# Shaping a minibinder for a hemerythrin-like protein

A lone tyrosine lies among leucines, isoleucines and valines at the site considered here, a largely helical surface that also carries acidic and basic side chains. It belongs to the target, a hemerythrin-like domain-containing protein from Nitrospirota.

Target sequence, possibly one domain of the protein: MATTSPSSRAPHPDPLRLTMREVHQKLLSLYSALIVAERLTYERIHGHVDSTDELIHLVLKDPWFTWLCPLLDLLVRIDQLLEDDAFDITSDNVQHLVSEVRTLTRPSIEGDGFERAYYEALNRAPDVVLAHFQVTRVLLAKAA

Starting minibinder, 88 residues: VDDRIVDRIIDRVIRRFYRRFPPAARDPDARRRLRRFLDRNDRLFRKIVREILDDLDDYDDDDDVIRFAISRFLLYIILFFFFFREAR

The predicted pose of the binder on its target:
Amino acid sequence: MATTSPSSRAPHPDPLRLTMREVHQKLLSLYSALIVAERLTYERIHGHVDSTDELIHLVLKDPWFTWLCPLLDLLVRIDQLLEDDAFDITSDNVQHLVSEVRTLTRPSIEGDGFERAYYEALNRAPDVVLAHFQVTRVLLAKAA
Amino acid sequence: VDDRIVDRIIDRVIRRFYRRFPPAARDPDARRRLRRFLDRNDRLFRKIVREILDDLDDYDDDDDVIRFAISRFLLYIILFFFFFREAR
């Protein structure tokens, strides 16, 4: 007979699940900083974005923001793992995810994908640099 | 896409938001702010949910489709509620 009494009030800490939440939170902060930085490049060509609601619409629909999709996709995948209470998060899942995050957040002057646009955003936006550092810090803590 | 499916997704996102952020659930001002945000953007968010569901060609796995839409929509609510709030 399997126990049927999971946490019934406050979430009990699962160290691997807490790790995934922390990585997710830092990536979400990075995504937010990148959106703000990309808004500025959009505005240089297309004029002032008048409201947060307009910015949300642009991020969701406008091709100008398509280069951000790999980060959004990763954020969605992490959220889905975190939402599934029946899914046992393993050390291997976390290590694989950490590796994907590390690869995605490695800026590169080469190529024409996310890594190139990320490199360019880091060079123009201090808030992106701060968010990048906080992601890097969380990933290094998992190497122990 | 059926409006009842869209309504179910929105309701689930709201419940997931409050489960994930209990202090916001207990704060009447935060609840009012979230409700106003959702009301102001209702047409946009319904359109986005429909587009996500339409992009998923495989309707045979409705639970996975709904979970994907919930996760994506929740991320946008979190972005607006915590990261794009202007100073008071």

Every structure and every verdict on binding below is computed, and none has been measured.

At the start, binder helix 4 lays Phe68, Leu75, Tyr76, Leu79, Phe80 and Phe83 against the target, followed by Phe84 in the adjoining loop. Arginines on binder helix 1 pair with target Asp79 and Glu83, while helix 3 reaches target Leu60 and Lys61. Each variant is made from, and compared with, the best design so far, called the reference.

## 1. Positions 51 and 67

With tyrosine in place of both Glu51 and Arg67, the binder is predicted to bind far worse. In the reference, Glu51 on helix 3 rests against target Lys61, and Arg67 on helix 4 grazes target Gln80. The variant has no reliably modelled complex, so contacts cannot show which exchange of a charge for a ring does the damage.

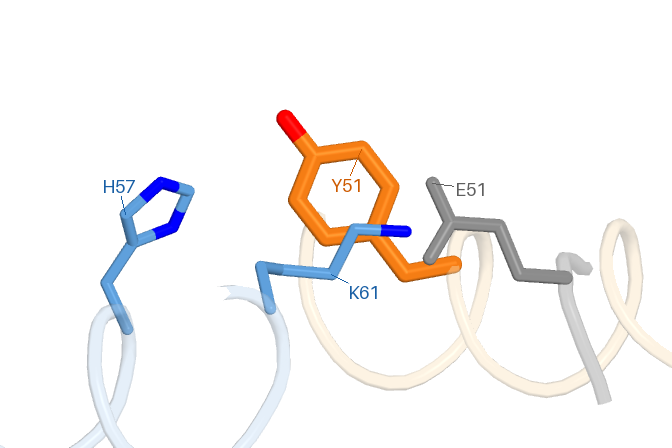
Tyrosine in place of Glu51 near target His57 and Lys61, with the old side chain gray, the new one orange and target residues blue. Here and below, any dashes link polar atoms that lie close in one sampled model; a bond that most other predictions lack is treated as absent in the text.

## 2. Position 80

Leucine in place of Phe80, on helix 4, is computed to be unfavorable. Leucine meets target Thr52 and Ile56 just as the ring does, and binder Glu51 even gains a hydrogen bond to target His57. The smaller side chain probably covers the same patch less fully.

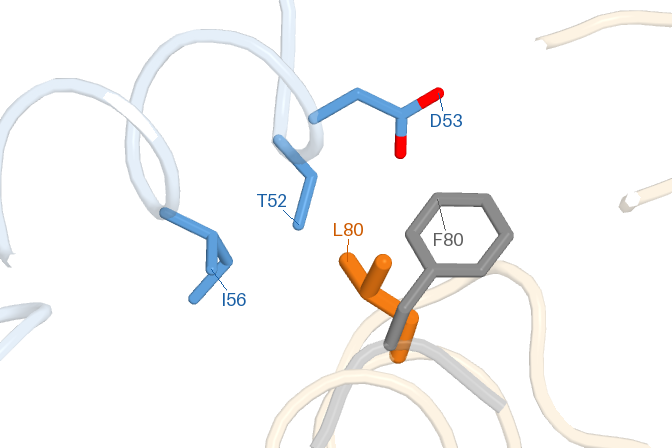
Leucine in place of Phe80, with target Thr52, Asp53 and Ile56.

## 3. Positions 76 and 83

Helix 4 receives leucine in place of Tyr76 and isoleucine in place of Phe83, and predicted affinity decreases. Position 76 keeps its contact with target Leu60. Position 83 retains target Ser32 but loses Leu28 and Ser29, and binder Phe84 also parts from Ser32. The losses point toward position 83, although this pair of mutations cannot settle the matter.

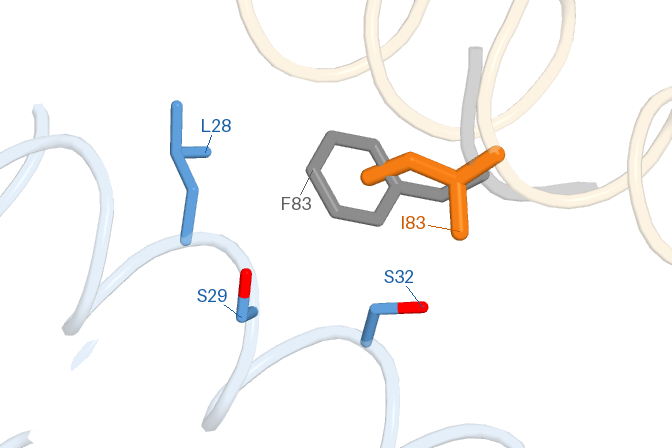
Isoleucine in place of Phe83, with target Leu28, Ser29 and Ser32.

## 4. Position 44

Isoleucine in place of Leu44, on helix 3, leaves computed binding about the same. The leucine only brushes target Asp53 and His57, and isoleucine finds no lasting partner. Binder Glu51 also slips off target Lys61. These contacts appear to contribute little here, and the mutation is not kept.

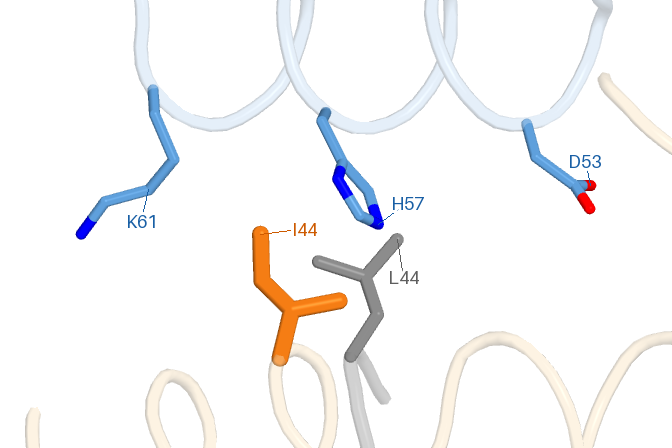
Isoleucine in place of Leu44, with target Asp53, His57 and Lys61.

## 5. Position 83

With isoleucine in place of Phe83 as the only mutation, the modelled interface deteriorates. The ring spans target Leu28, Ser29 and Ser32, whereas isoleucine scarcely reaches Ser32. A shorter, branched side chain seems unable to replace that broad face, which could be enough to account for variant 3.

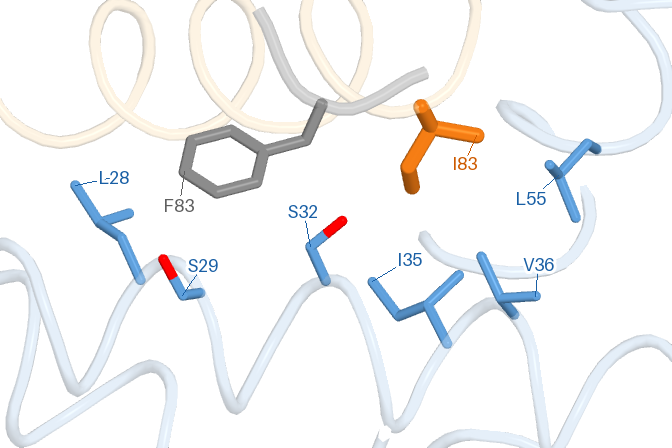
Isoleucine in place of Phe83, with target residues including Leu28, Ser29 and Ser32.

## 6. Positions 78 and 83

Phenylalanine in place of Ile78, together with threonine in place of Phe83, sends computed binding sharply down. In the reference both helix 4 residues approach target Leu28, Ile78 only marginally. No dependable placement emerges for the variant. Losing the ring at 83 plausibly contributes, but the added bulk at 78 may do so too.

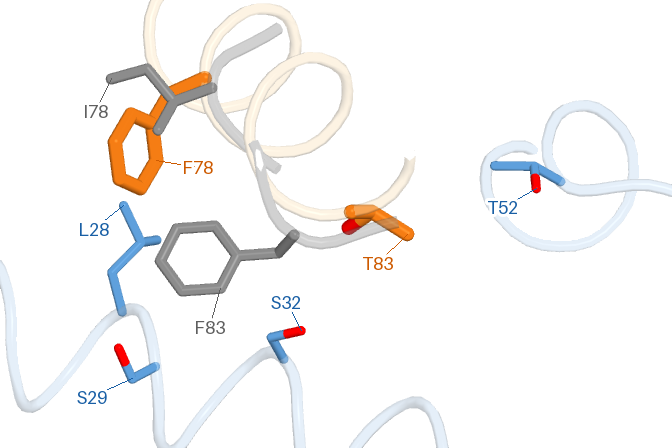
Threonine in place of Phe83 and phenylalanine in place of Ile78, laid onto the reference pose beside target Leu28, Ser29, Ser32 and Thr52.

## 7. Position 78

The variant with leucine in place of Ile78 is predicted to bind worse. Leucine settles against target Leu28, which isoleucine merely skims, so the contacts do not explain the result. Closer contact alone is no guarantee of a better design.

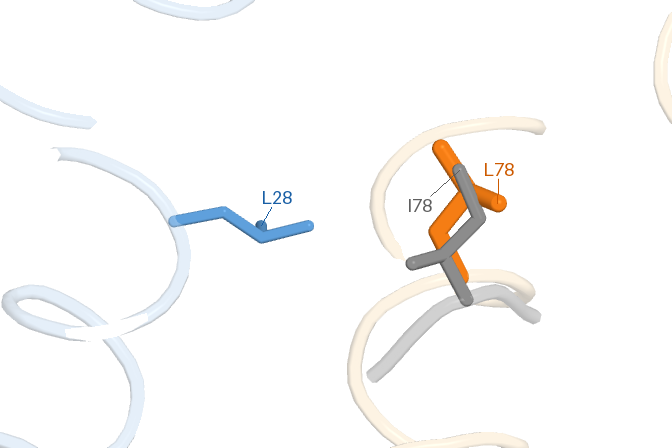
Leucine in place of Ile78, beside target Leu28.

## 8. Positions 16 and 80

Combining glutamate in place of Arg16 with tyrosine in place of Phe80 is computed to be strongly unfavorable. Arg16, on helix 1, forms salt bridges with target Asp79 and Glu83, and Phe80 lies on target Thr52 and Ile56. The variant cannot be placed with confidence. Charge repulsion at 16 and the cost of burying a hydroxyl at 80 are both possible causes.

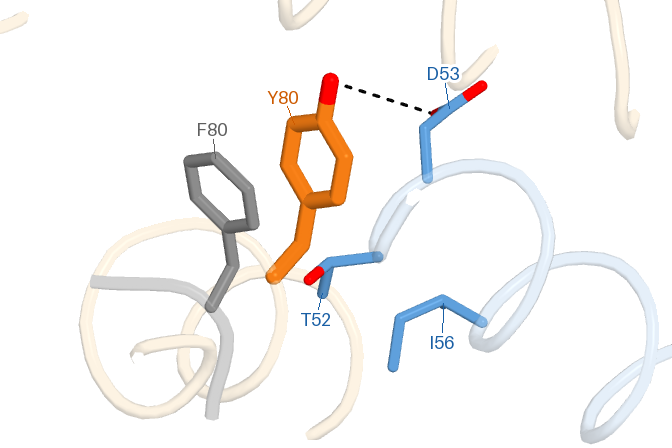
Tyrosine in place of Phe80, with target Thr52, Asp53 and Ile56.

## 9. Positions 16 and 72

With glutamine in place of Arg16 and histidine in place of Arg72, predicted affinity decreases steeply. Neutral glutamine cannot form the salt bridges to target Asp79 and Glu83, while Arg72, on helix 4, has only glancing contact with target Leu72 and Val76. The bound arrangement is again uncertain. Arg16 is the common suspect in this variant and the previous one, but neither isolates it.

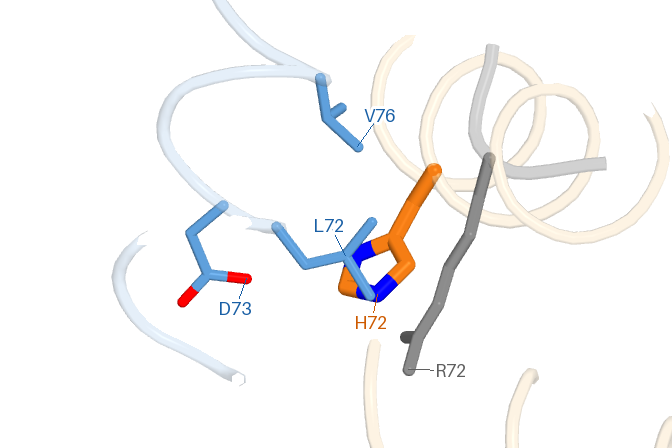
Histidine in place of Arg72, with target Leu72, Asp73 and Val76.

## 10. Positions 53 and 75

With methionine in place of Leu53 and valine in place of Leu75, the binder is predicted to bind better. Position 53, on helix 3, has no persistent target contact with either side chain. On helix 4, valine keeps the contacts with target Leu75 and Val76 and adds Leu72. Binder Ile48 also gains target Lys61, and binder Ser71 gains target Gln80.

The smaller valine may let the helix seat more snugly, though an indirect effect of methionine is not excluded. Both mutations are carried into the new reference.

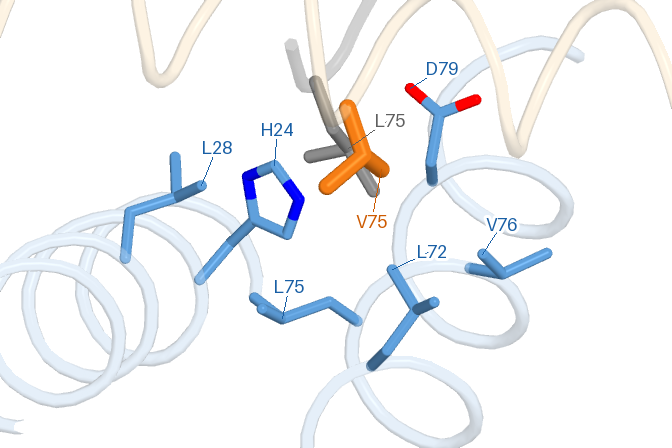
Valine in place of binder Leu75, with target residues including Leu72, Leu75 and Val76.

## 11. Position 83

On this reference, isoleucine in place of Phe83 lowers predicted affinity. The ring's packing with target Leu28, Ser29 and Ser32 gives way to faint contact with Ser32, Ile35 and Val36. Among other shifts, binder Val75 trades target Val76 for Tyr31, and binder Arg40 loses a salt bridge to target Asp53. The preference for phenylalanine thus holds in both backgrounds.

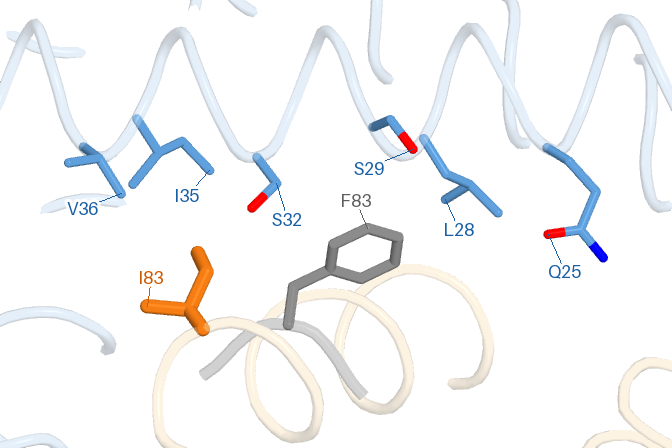
Isoleucine in place of Phe83, with target residues including Leu28, Ser32, Ile35 and Val36.

## 12. Position 40

Putting glutamate in place of Arg40, on helix 3, makes computed binding go down. The salt bridge to target Asp53 disappears, as does the hydrogen bond from binder Asn41 to the same residue. Glutamate finds no stable partner, presumably because it offers a negative charge to an acidic spot.

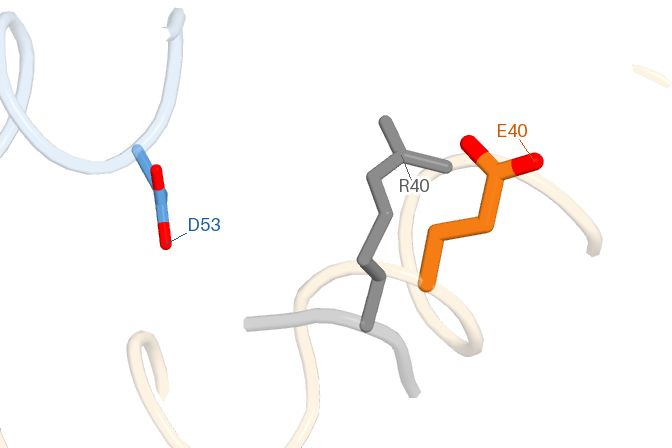
Glutamate in place of Arg40, near target Asp53.

## 13. Position 47

With glutamate in place of Lys47, also on helix 3, the modelled interface improves. The lysine has no regular target contact, whereas glutamate forms a salt bridge with target Lys61. Binder Arg40 adds packing with target Asp53, and binder Phe80 with target Leu60.

As in variant 12, a positive charge becomes negative, but here the nearby target residue is basic, which likely explains the opposite outcome. This variant becomes the reference.

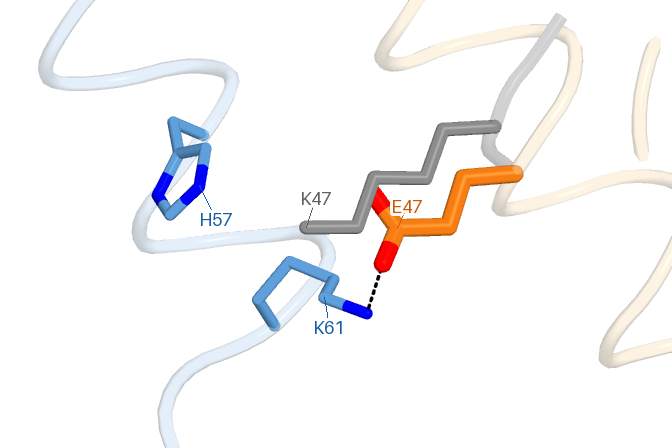
Glutamate in place of Lys47, with target His57 and Lys61.

## 14. Positions 40 and 68

Glutamate in place of Arg40 and arginine in place of Phe68 are together computed to be unfavorable. Position 40 again lets go of target Asp53. On helix 4, the ring's packing against target Val76 dwindles to light contact with Val76 and Gln80, and on helix 3, Leu44 and Phe45 lose target Leu60. Since the mutation at 40 is already costly alone, the share due to 68 is unknown.

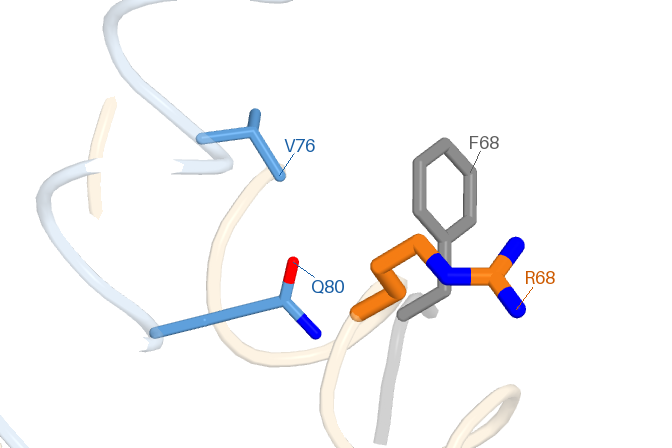
Arginine in place of Phe68, with target Val76 and Gln80.

## 15. Position 79

Alanine in place of Leu79, on helix 4, causes a large decrease in predicted affinity. Leucine fits against target Tyr31, the site's lone tyrosine, as well as Ser32 and Ile35. Alanine keeps packing only with Tyr31, though it makes a backbone hydrogen bond to Ser32. A methyl group probably leaves a hollow that new contacts from binder Ile78 and Phe80 cannot make up for.

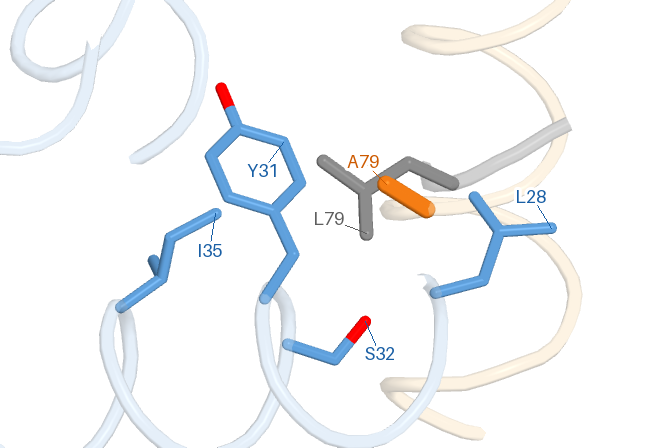
Alanine in place of Leu79, with target Leu28, Tyr31, Ser32 and Ile35.

## 16. Position 75

When the binder regains leucine in place of Val75, the modelled interface deteriorates. Leucine holds target Leu75 and Val76 but loses Leu72. Binder Ser71 leaves target Gln80, and binder Phe80 leaves target Leu60. Because binder Met53 stays, this reversal shows that valine has a predicted benefit of its own, perhaps through a more compact fit.

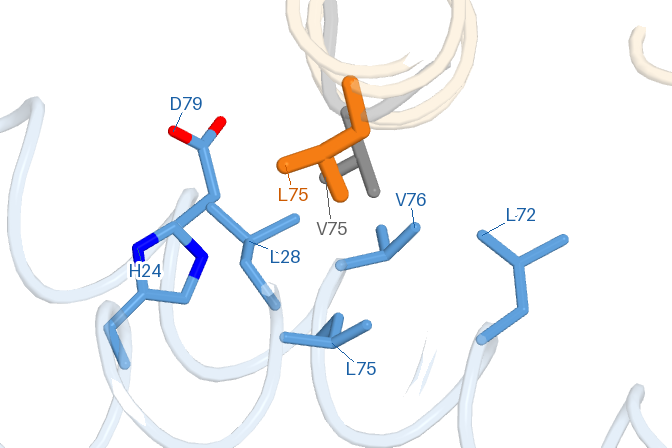
Leucine in place of binder Val75, with target residues including Leu72, Leu75 and Val76.

## 17. Position 72

Threonine in place of Arg72 makes no appreciable difference to predicted affinity, and the reference stays. Either side chain lies against target Val76, so the charge seems dispensable. This adds to the suspicion about Arg16 in variant 9, although histidine need not behave like threonine.

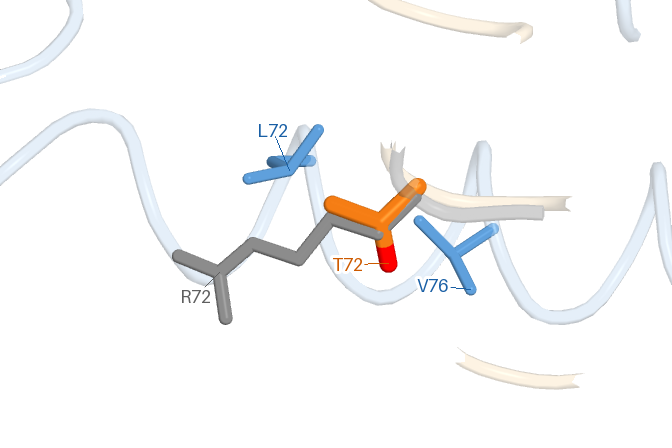
Threonine in place of Arg72, with target Leu72 and Val76.

## 18. Position 76

With leucine in place of Tyr76, computed binding holds roughly level, and the tyrosine is retained. Both residues contact target Leu60 and Leu72, suggesting that nonpolar bulk suffices here without a ring or hydroxyl. That agrees with position 83 being the liability in variant 3.

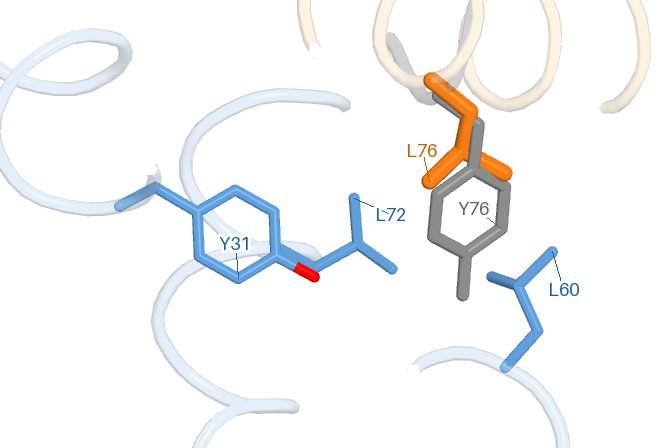
Leucine in place of Tyr76, with target Tyr31, Leu60 and Leu72.

## 19. Position 84

The variant with tyrosine in place of Phe84, in the loop after helix 4, is predicted to bind much worse. Phenylalanine nestles among target Ser32, Ile35, Val36 and Leu55, but tyrosine moves to target Thr52. Binder Phe83 also loses target Leu28 and Ser29 while gaining Val36. The mostly nonpolar pocket probably cannot accommodate the hydroxyl, and both rings are disturbed.

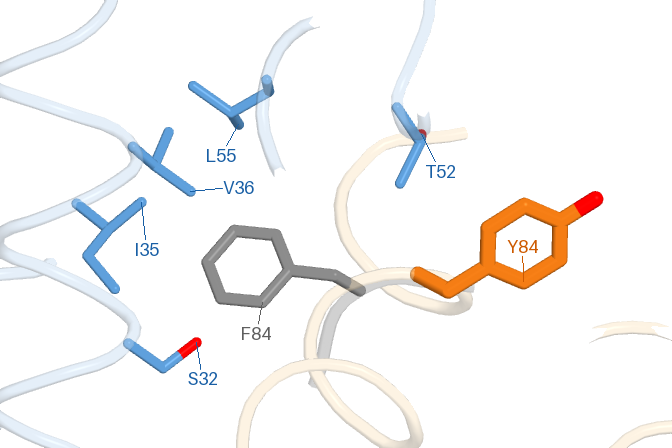
Tyrosine in place of Phe84, with target Ser32, Ile35, Val36, Thr52 and Leu55.

## The resulting design

The best design is variant 13, with glutamate in place of Lys47, methionine in place of Leu53 and valine in place of Leu75. It is predicted to bind far better than the start, and its interface is modelled with confidence.

Final sequence: VDDRIVDRIIDRVIRRFYRRFPPAARDPDARRRLRRFLDRNDRLFREIVREIMDDLDDYDDDDDVIRFAISRFLVYIILFFFFFREAR

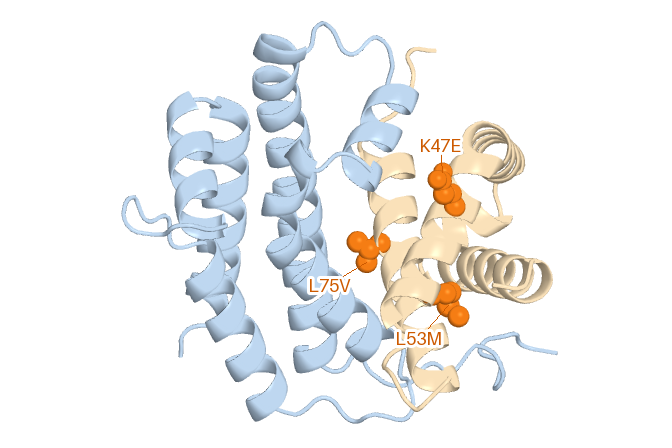
The whole final complex, with the target pale blue, the binder pale orange and the side chains that differ from the start as orange spheres.

## What this target wants

The predictions favor a closely fitted nonpolar face on binder helix 4 and the following loop. Leucine suits position 79, against target Tyr31, Ser32 and Ile35, and phenylalanine suits 80, 83 and 84. Compact valine is preferred to leucine at 75, as is isoleucine at 78. Positions 72 and 76 are more forgiving, accepting threonine and leucine respectively.

Around that face, the predictions favor complementary charges: binder Arg40 for target Asp53, and binder Glu47, alongside Glu51, for target Lys61. The helix 1 arginines facing target Asp79 and Glu83 also look worth keeping, though the evidence comes from paired mutations involving Arg16. The changes to avoid are shrinking the side chains at 79, 80 or 83, adding a hydroxyl to the ring at 84, and setting an acidic residue opposite one of the target's own.